User: The target is a CVNH domain-containing protein from Rhodobacterales: MQRIAMVLFAALAGSAHADGFGFETPSGNIYCNGHLQGGAVVSCSIVVRNGPVARPKPASCAGTWGHSFTVSETGPARMECLGKPPRRVGYTDKAPYGVTGEFGRITCQSERTGFQCRNASGHGFFLSRRKQTLF

The starting nanobody, numbered sequentially along its chain, is: QVQLQESGGGLVQAGGSLRLSCAASGSISSAHSVDWDRQAPGKQRELVATISRSGPKIYADSVKGRFTISRDNAKNTVYLQMNSLKPEDTAVYYCNAAYRISPDSLENYWGQGTQVTVSS

The predicted pose of the binder on its target:
């Protein structure tokens, strides 16, 4: 039987970084990162965009809106309020067009028309330079 | 230095299944990623599937839902389960393990390949 917090604290010291990942689309205009431990999470950012935002900027967001999207394995995807506009990262891992990635129960598809992630609940987001959707 | 040896290829009728193995002489668990690629005669080599050290998997859309990549670190082996095979899956299949040598670069090791032939 587990002791209260001390056993959990020991495990946290070693495993928090073991399953992190990052990748980008071929042009580097969309990049994603996340983790699998404790339930998968994928967050993606688009650098250059010319289309309308998927949801109106909330009054609580003083910063940059319309660039970052996050989805967990279940439940709705959300947009993130950023302090600064995102910049290109230059990940070595790429998501070539015509592939599908599996991140726990989240699947992401890389196509020339845009990048999409969908979770087990059917929620997710689609990103391209000209279009973004929360669904 | 890591040596990779593919096995499990062969001749199979359309609709059939094969399981490819990629056995490594070095630690497969420390590889950044392990890929299965394939090359048909006269065609460019193409990615089939990837399994990353951190767990994410990638599939070419042409094989998604039919092929499954997996890793057994204790046996130092990566597998490709190929179901519902089609004649267009005919190719030499190569295992590739990538190891990080700096923040910006990976070093790749390739196997010799195993032939998969799917007859109609």
């Amino acid at each position: 039987m587990q002791r209260i917090a001390m056993v959990l604290f020991a495990a946290l010291a070693g495993s928090a970084h073991a399953d992190g990942f990052g990748f980008e689309t071929p042009s580097g205009n969309i990049y994603c990162n996340g983790h699998l431990q404790g339930g998968a999470v994928v967050s993606c950012s688009i650098v250059v965009r010319n289309g309308p935002v998927a949801r109106p900027k909330p009054a609580s967001c003083a910063g940059t809106w319309g660039h970052s999207f996050t989805v967990s394995e279940t439940g709705p995807a959300r947009m993130e309020c950023l302090g600064k506009p995102p910049r290109r990262v230059g990940y070595t891992d790429k998501a070539p067009y015509g592939v599908t990635g599996e991140f726990g129960r989240i699947t992401c598809q890389s196509e020339r028309t845009g990048f999409q992630c969908r979770n087990a609940s059917g929620h997710g987001f689609f990103l391209s330079r000209r279009k973004q959707t929360l669904f | 230095q890591v040596q990779l040896q593919e096995s499990g290829g062969g001749l199979v009728q359309a609709g059939g299944s094969l399981r490819l193995s990629c056995a490594a002489s070095g630690s497969i668990s420390s590889a950044h990623s392990v890929d299965w690629d394939r090359q048909a005669p006269g065609k460019q080599r193409e990615l089939v599937a990837t399994i990353s050290r951190s767990g994410p998997k990638i599939y070419a859309d042409s094989v998604k839902g039919r092929f499954t990549i997996s890793r057994d670190n204790a046996k130092n082996t990566v597998y490709l389960q190929m179901n519902s095979l089609k004649p267009e899956d005919t190719a030499v299949y190569y295992c590739n393990a990538a190891y990080r040598i700096s923040p910006d670069s990976l070093e790749n090791y390739w196997g010799q390949g195993t032939q998969v032939t799917v007859s109609s």

Reply: Every structure and outcome here reflects a computer prediction of the interface rather than a laboratory measurement.

User: The first candidate has D104L and S105Q in the binder's CDR3. D104 grazes target T92, and S105 has no stable contact. What happens?

Reply: Predicted affinity falls sharply. The binder can no longer be placed reliably, so no contacts explain the loss. The starting design remains the reference, the best so far.

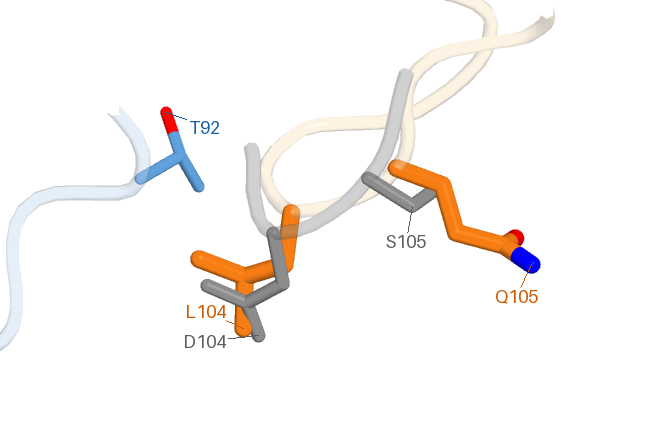
D104L and S105Q are overlaid on the earlier pose near target T92, with old side chains gray, new ones orange and target residues blue. Only one of the repeated predictions is pictured each time, with dashes for its possible hydrogen bonds; the text goes by what most predictions agree on, which may be fewer bonds.

User: What about D104R and S105E at those positions, plus I58L in CDR2, where I58 rests against target V99?

Reply: This candidate is predicted to bind better and becomes the reference. The pose shifts, L58 still meets V99, R104 skims target V89 through T92, and E105 has no regular partner. No single mutation can take the credit.

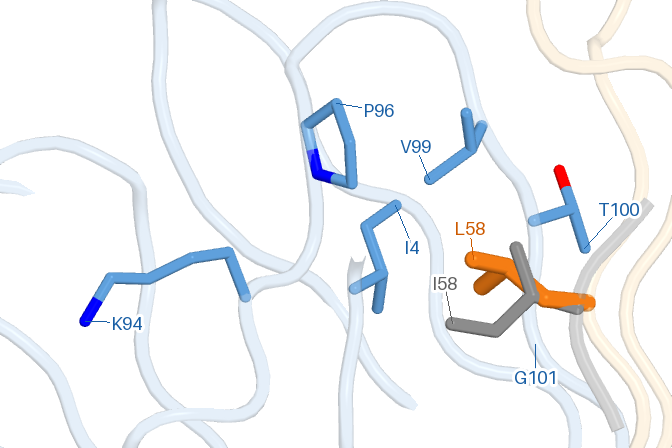
I58L is shown with target I4, K94, P96, V99, T100 and G101.

User: Next are G55Q, P103L and L106I. G55 brushes target L36, while the other two make no lasting contact.

Reply: Computed binding goes down. The binder adopts a different pose, with Q55 against target E80, L103 grazing target A59 and A62, and I106 against target A62, G63 and G83. These contacts apparently do not make up for the earlier arrangement.

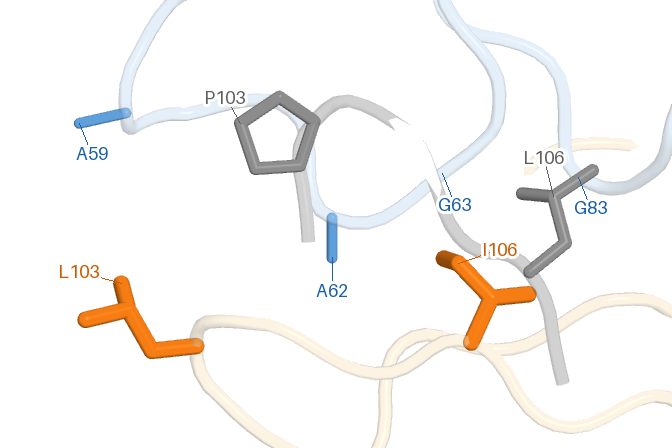
L106I and P103L appear with target A59, A62, G63 and G83, with the old binder overlaid on the new pose.

User: And L58G with R100F? L58 lies against target V99, and R100 lightly touches target T92.

Reply: The pair is expected to hurt badly, and no dependable pose emerges. Glycine removes a hydrophobic side chain and phenylalanine removes a charge; either could matter.

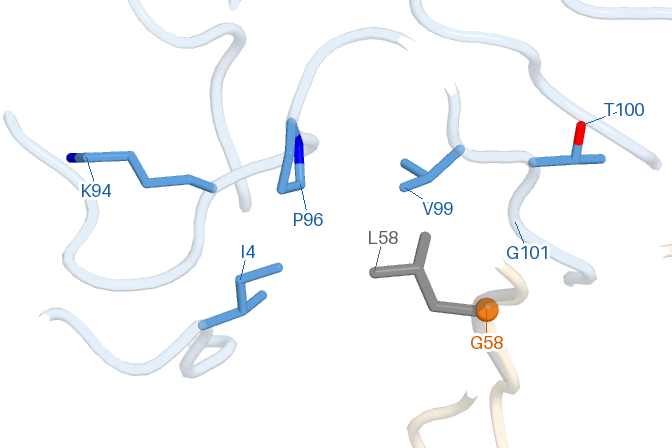
L58G is overlaid on the earlier pose among target I4, K94, P96, V99, T100 and G101.

User: How about S52F and S54T in CDR2? S52 has no stable partner, and S54 skims target D19, G20, F21 and L36.

Reply: Predicted affinity rises, and both mutations join the reference. F52 sits against target D93, and T54 settles against target D19. The larger side chains probably fill space that the serines leave open.

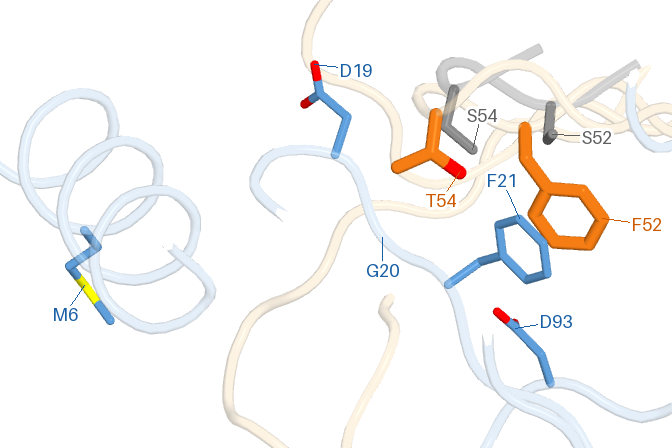
S54T and S52F are shown with target M6, D19, G20, F21 and D93.

User: Between them, binder R53 has no consistent contact. What does R53V do?

Reply: Computed binding is about the same, so the reference keeps R53. V53 also finds no partner, which may explain the indifference, although binder T54 gains contact with target G20.

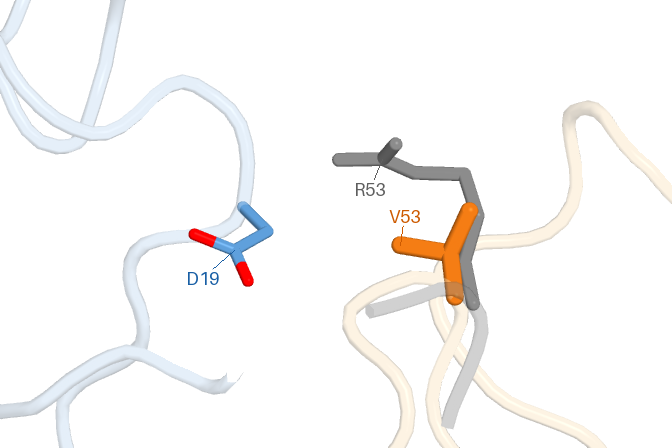
R53V is shown near target D19.

User: Binder Y59 makes a backbone hydrogen bond with target T100 and leans on target E102. How does Y59W fare?

Reply: It is predicted to bind worse. W59 keeps both interactions, and binder L58 picks up contact with target V99, so the contacts do not explain the drop. The bulkier ring may fit less comfortably.

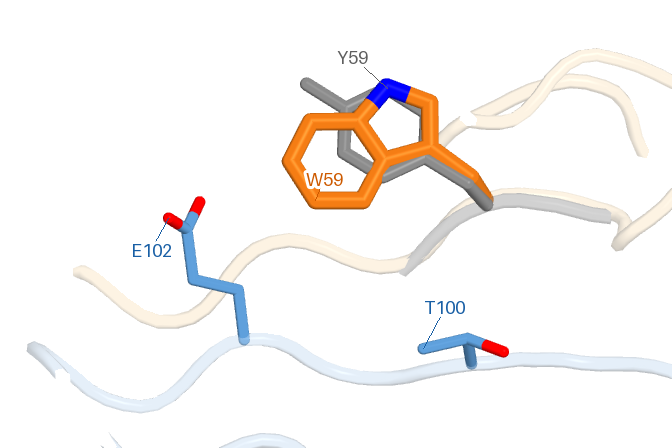
Y59W is shown with target T100 and E102.

User: What about G55S and P103A? In the reference, G55 just reaches target L36, and P103 just reaches target T92.

Reply: Predicted affinity falls steeply. The pose shifts, with S55 still brushing L36 and A103 lacking a regular contact. Glycine permits unusual backbone angles and proline restricts them, so altered loop shapes are a plausible cause.

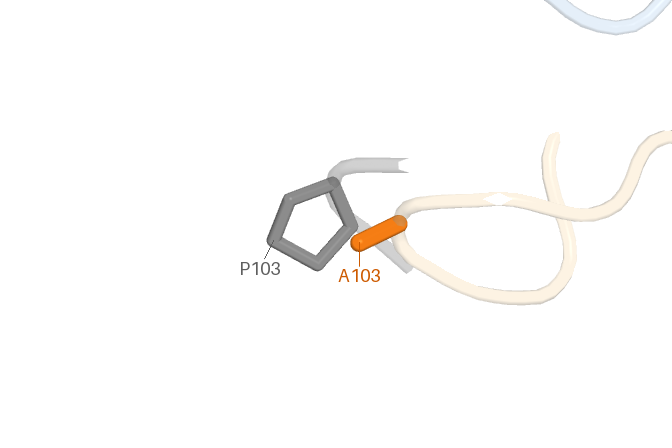
P103A is shown with no target residue close enough to draw.

User: Another candidate combines P56N and R104M. P56 nestles against target F21 and F103, while R104 grazes target V89, G90 and T92.

Reply: Computed binding goes far down, and the binder's placement becomes uncertain. Polar asparagine may suit that aromatic patch poorly, though its effect cannot be separated from that of R104M.

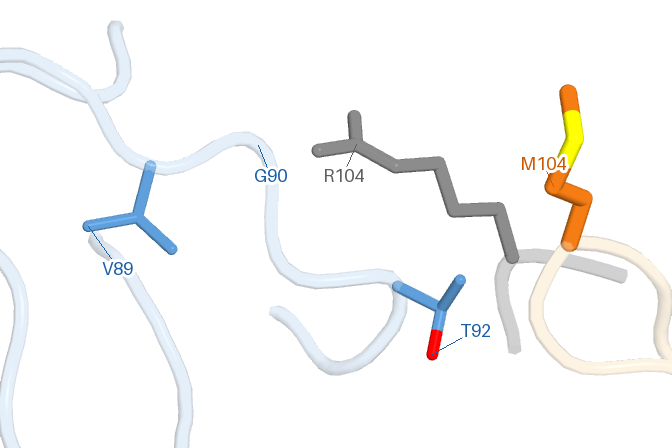
R104M is overlaid on the earlier pose beside target V89, G90 and T92.

User: In CDR1, S33 makes no lasting target contact. What comes of S33K?

Reply: It is expected to help, and it enters the reference. K33 has no stable contact either, so direct interactions do not explain the gain. Longer-range attraction to an acidic residue such as target D93 is one possibility.

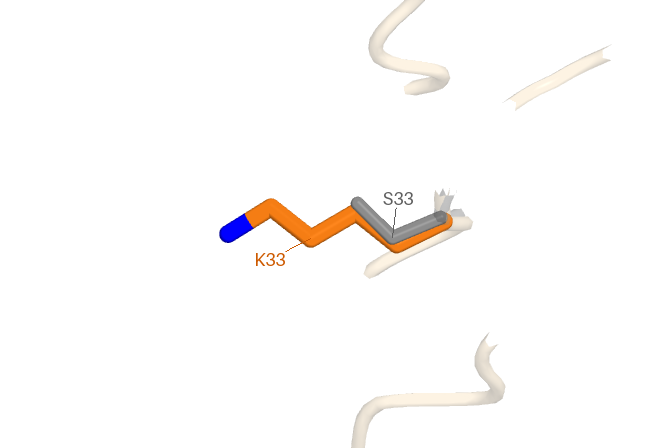
S33K is shown with no target residue near enough to include.

User: And N108D in CDR3, where N108 likewise has no regular partner?

Reply: Predicted affinity holds roughly level, and the reference is unchanged. D108 does not engage the target either, which probably makes the added charge unimportant.

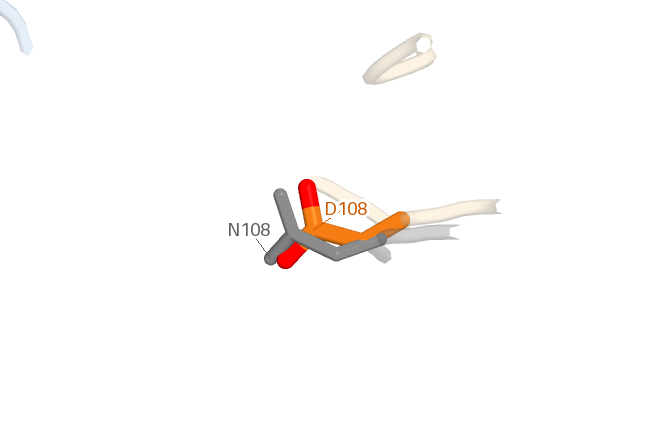
N108D is shown with no target residue within drawing range.

User: Consider G55Y with Y59N. G55 brushes target L36, and Y59 bonds to the backbone of target T100 while resting on target E102.

Reply: This candidate is predicted to bind much worse. Y55 meets target F21 and hydrogen-bonds to target D93, but binder P56 loses its contact with F21. N59 keeps the backbone bond and loses E102. The lost packing may outweigh the additions.

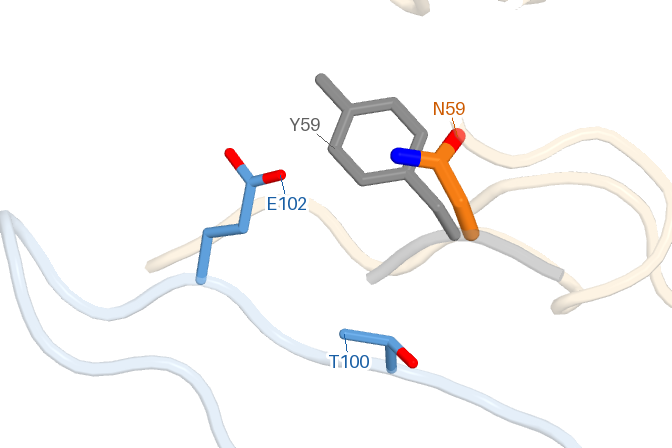
Y59N is shown beside target T100 and E102.

User: What if F52S restores the serine where F52 now sits against target D93?

Reply: Computed binding goes down. S52 has no stable contact, although binder K33 gains a salt bridge to D93 and binder L58 meets target G101. This mutation isolates position 52 and suggests that the ring's packing is worth more than those replacements.

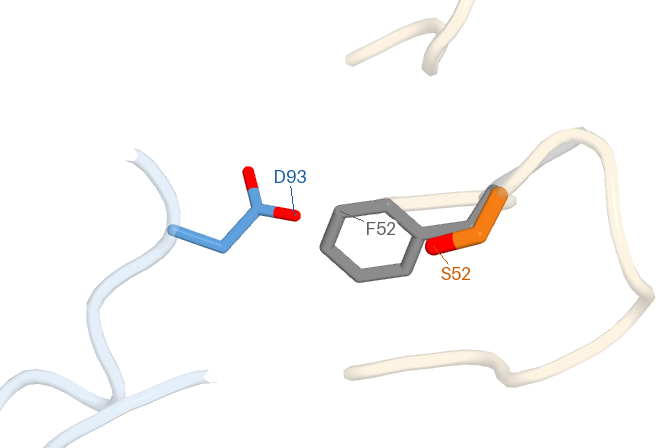
F52S is shown with target D93.

User: How about F52I and T54R? F52 contacts target D93, and T54 contacts target D19.

Reply: Together they are expected to hurt greatly. I52 only grazes D93, while R54 lies against target D19 and G20 and hydrogen-bonds to the G20 backbone. Losing the ring plausibly contributes, as with F52S, but arginine may carry its own cost.

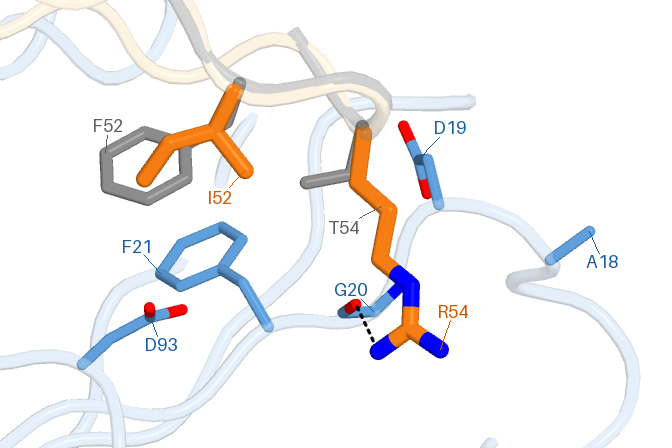
T54R and F52I appear with target A18, D19, G20, F21 and D93.

User: What does Y59W do now that the reference carries K33? Y59 still pairs with the backbone of target T100 and touches target E102.

Reply: Predicted affinity falls again. W59 preserves both interactions, and binder R104 gains a hydrogen bond to the backbone of target G90. The contacts offer no explanation, but tyrosine is preferred in both backgrounds.

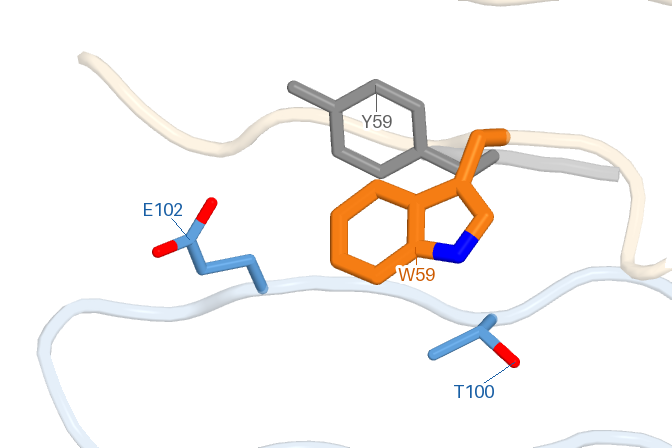
Y59W is drawn next to target T100 and E102.

User: And T54Y, K57Y and R104N? T54 rests on target D19, K57 shares a backbone hydrogen bond with target E102, and R104 skims target T92.

Reply: The combination is predicted to bind worse. Y54 contacts target A18 and D19, Y57 keeps the backbone bond, and N104 still skims T92. Removing two positive charges near an acidic surface may be costly, though no mutation is isolated.

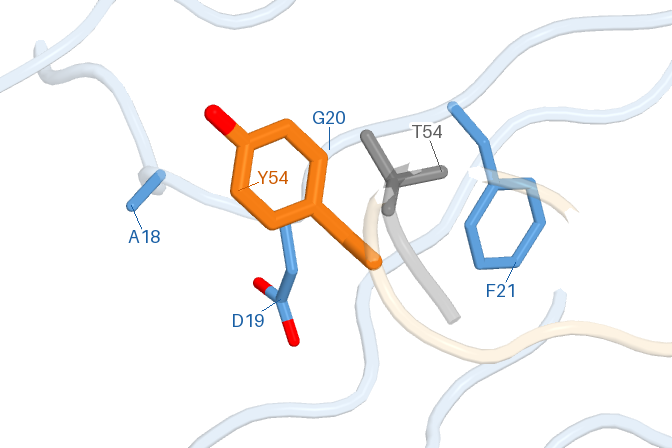
T54Y is shown with target A18, D19, G20 and F21.

User: Which design comes out best overall?

Reply: The reference carrying S33K, S52F, S54T, I58L, D104R and S105E has a confidently modelled interface and is predicted to bind far better than the start. Its sequence is: QVQLQESGGGLVQAGGSLRLSCAASGSISSAHKVDWDRQAPGKQRELVATIFRTGPKLYADSVKGRFTISRDNAKNTVYLQMNSLKPEDTAVYYCNAAYRISPRELENYWGQGTQVTVSS

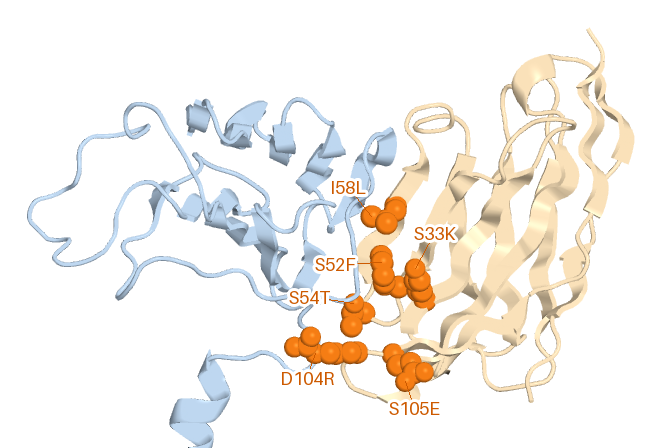
The whole final complex shows the target in pale blue, the binder in pale orange and side chains that differ from the start as orange spheres.

User: So what does this target want from a binder?

Reply: The predictions favor CDR2 and the adjoining framework running along a target strand, with binder K57, Y59 and D61 making backbone hydrogen bonds to target E102, T100 and G98, respectively. Binder D61 and K64 also engage T100. Side chains still matter along this stretch: tyrosine at 59 does better than tryptophan despite the same backbone bond.

Around that strand, they favor phenylalanine at binder position 52 against target D93, which also hydrogen-bonds to binder H32. Lysine is preferred to serine at binder position 33, perhaps for its charge. The best design also has compact T54 against target D19, nonpolar P56 against target F21, L36 and F103, and R100 hydrogen-bonded to target T92, although none of these is changed alone.

The predictions argue against shrinking binder F52 or enlarging Y59. More tentatively, they favor keeping binder G55, P56 and P103 and an aliphatic side chain at 58, since every combination that removes one lowers predicted affinity, even when it adds new contacts.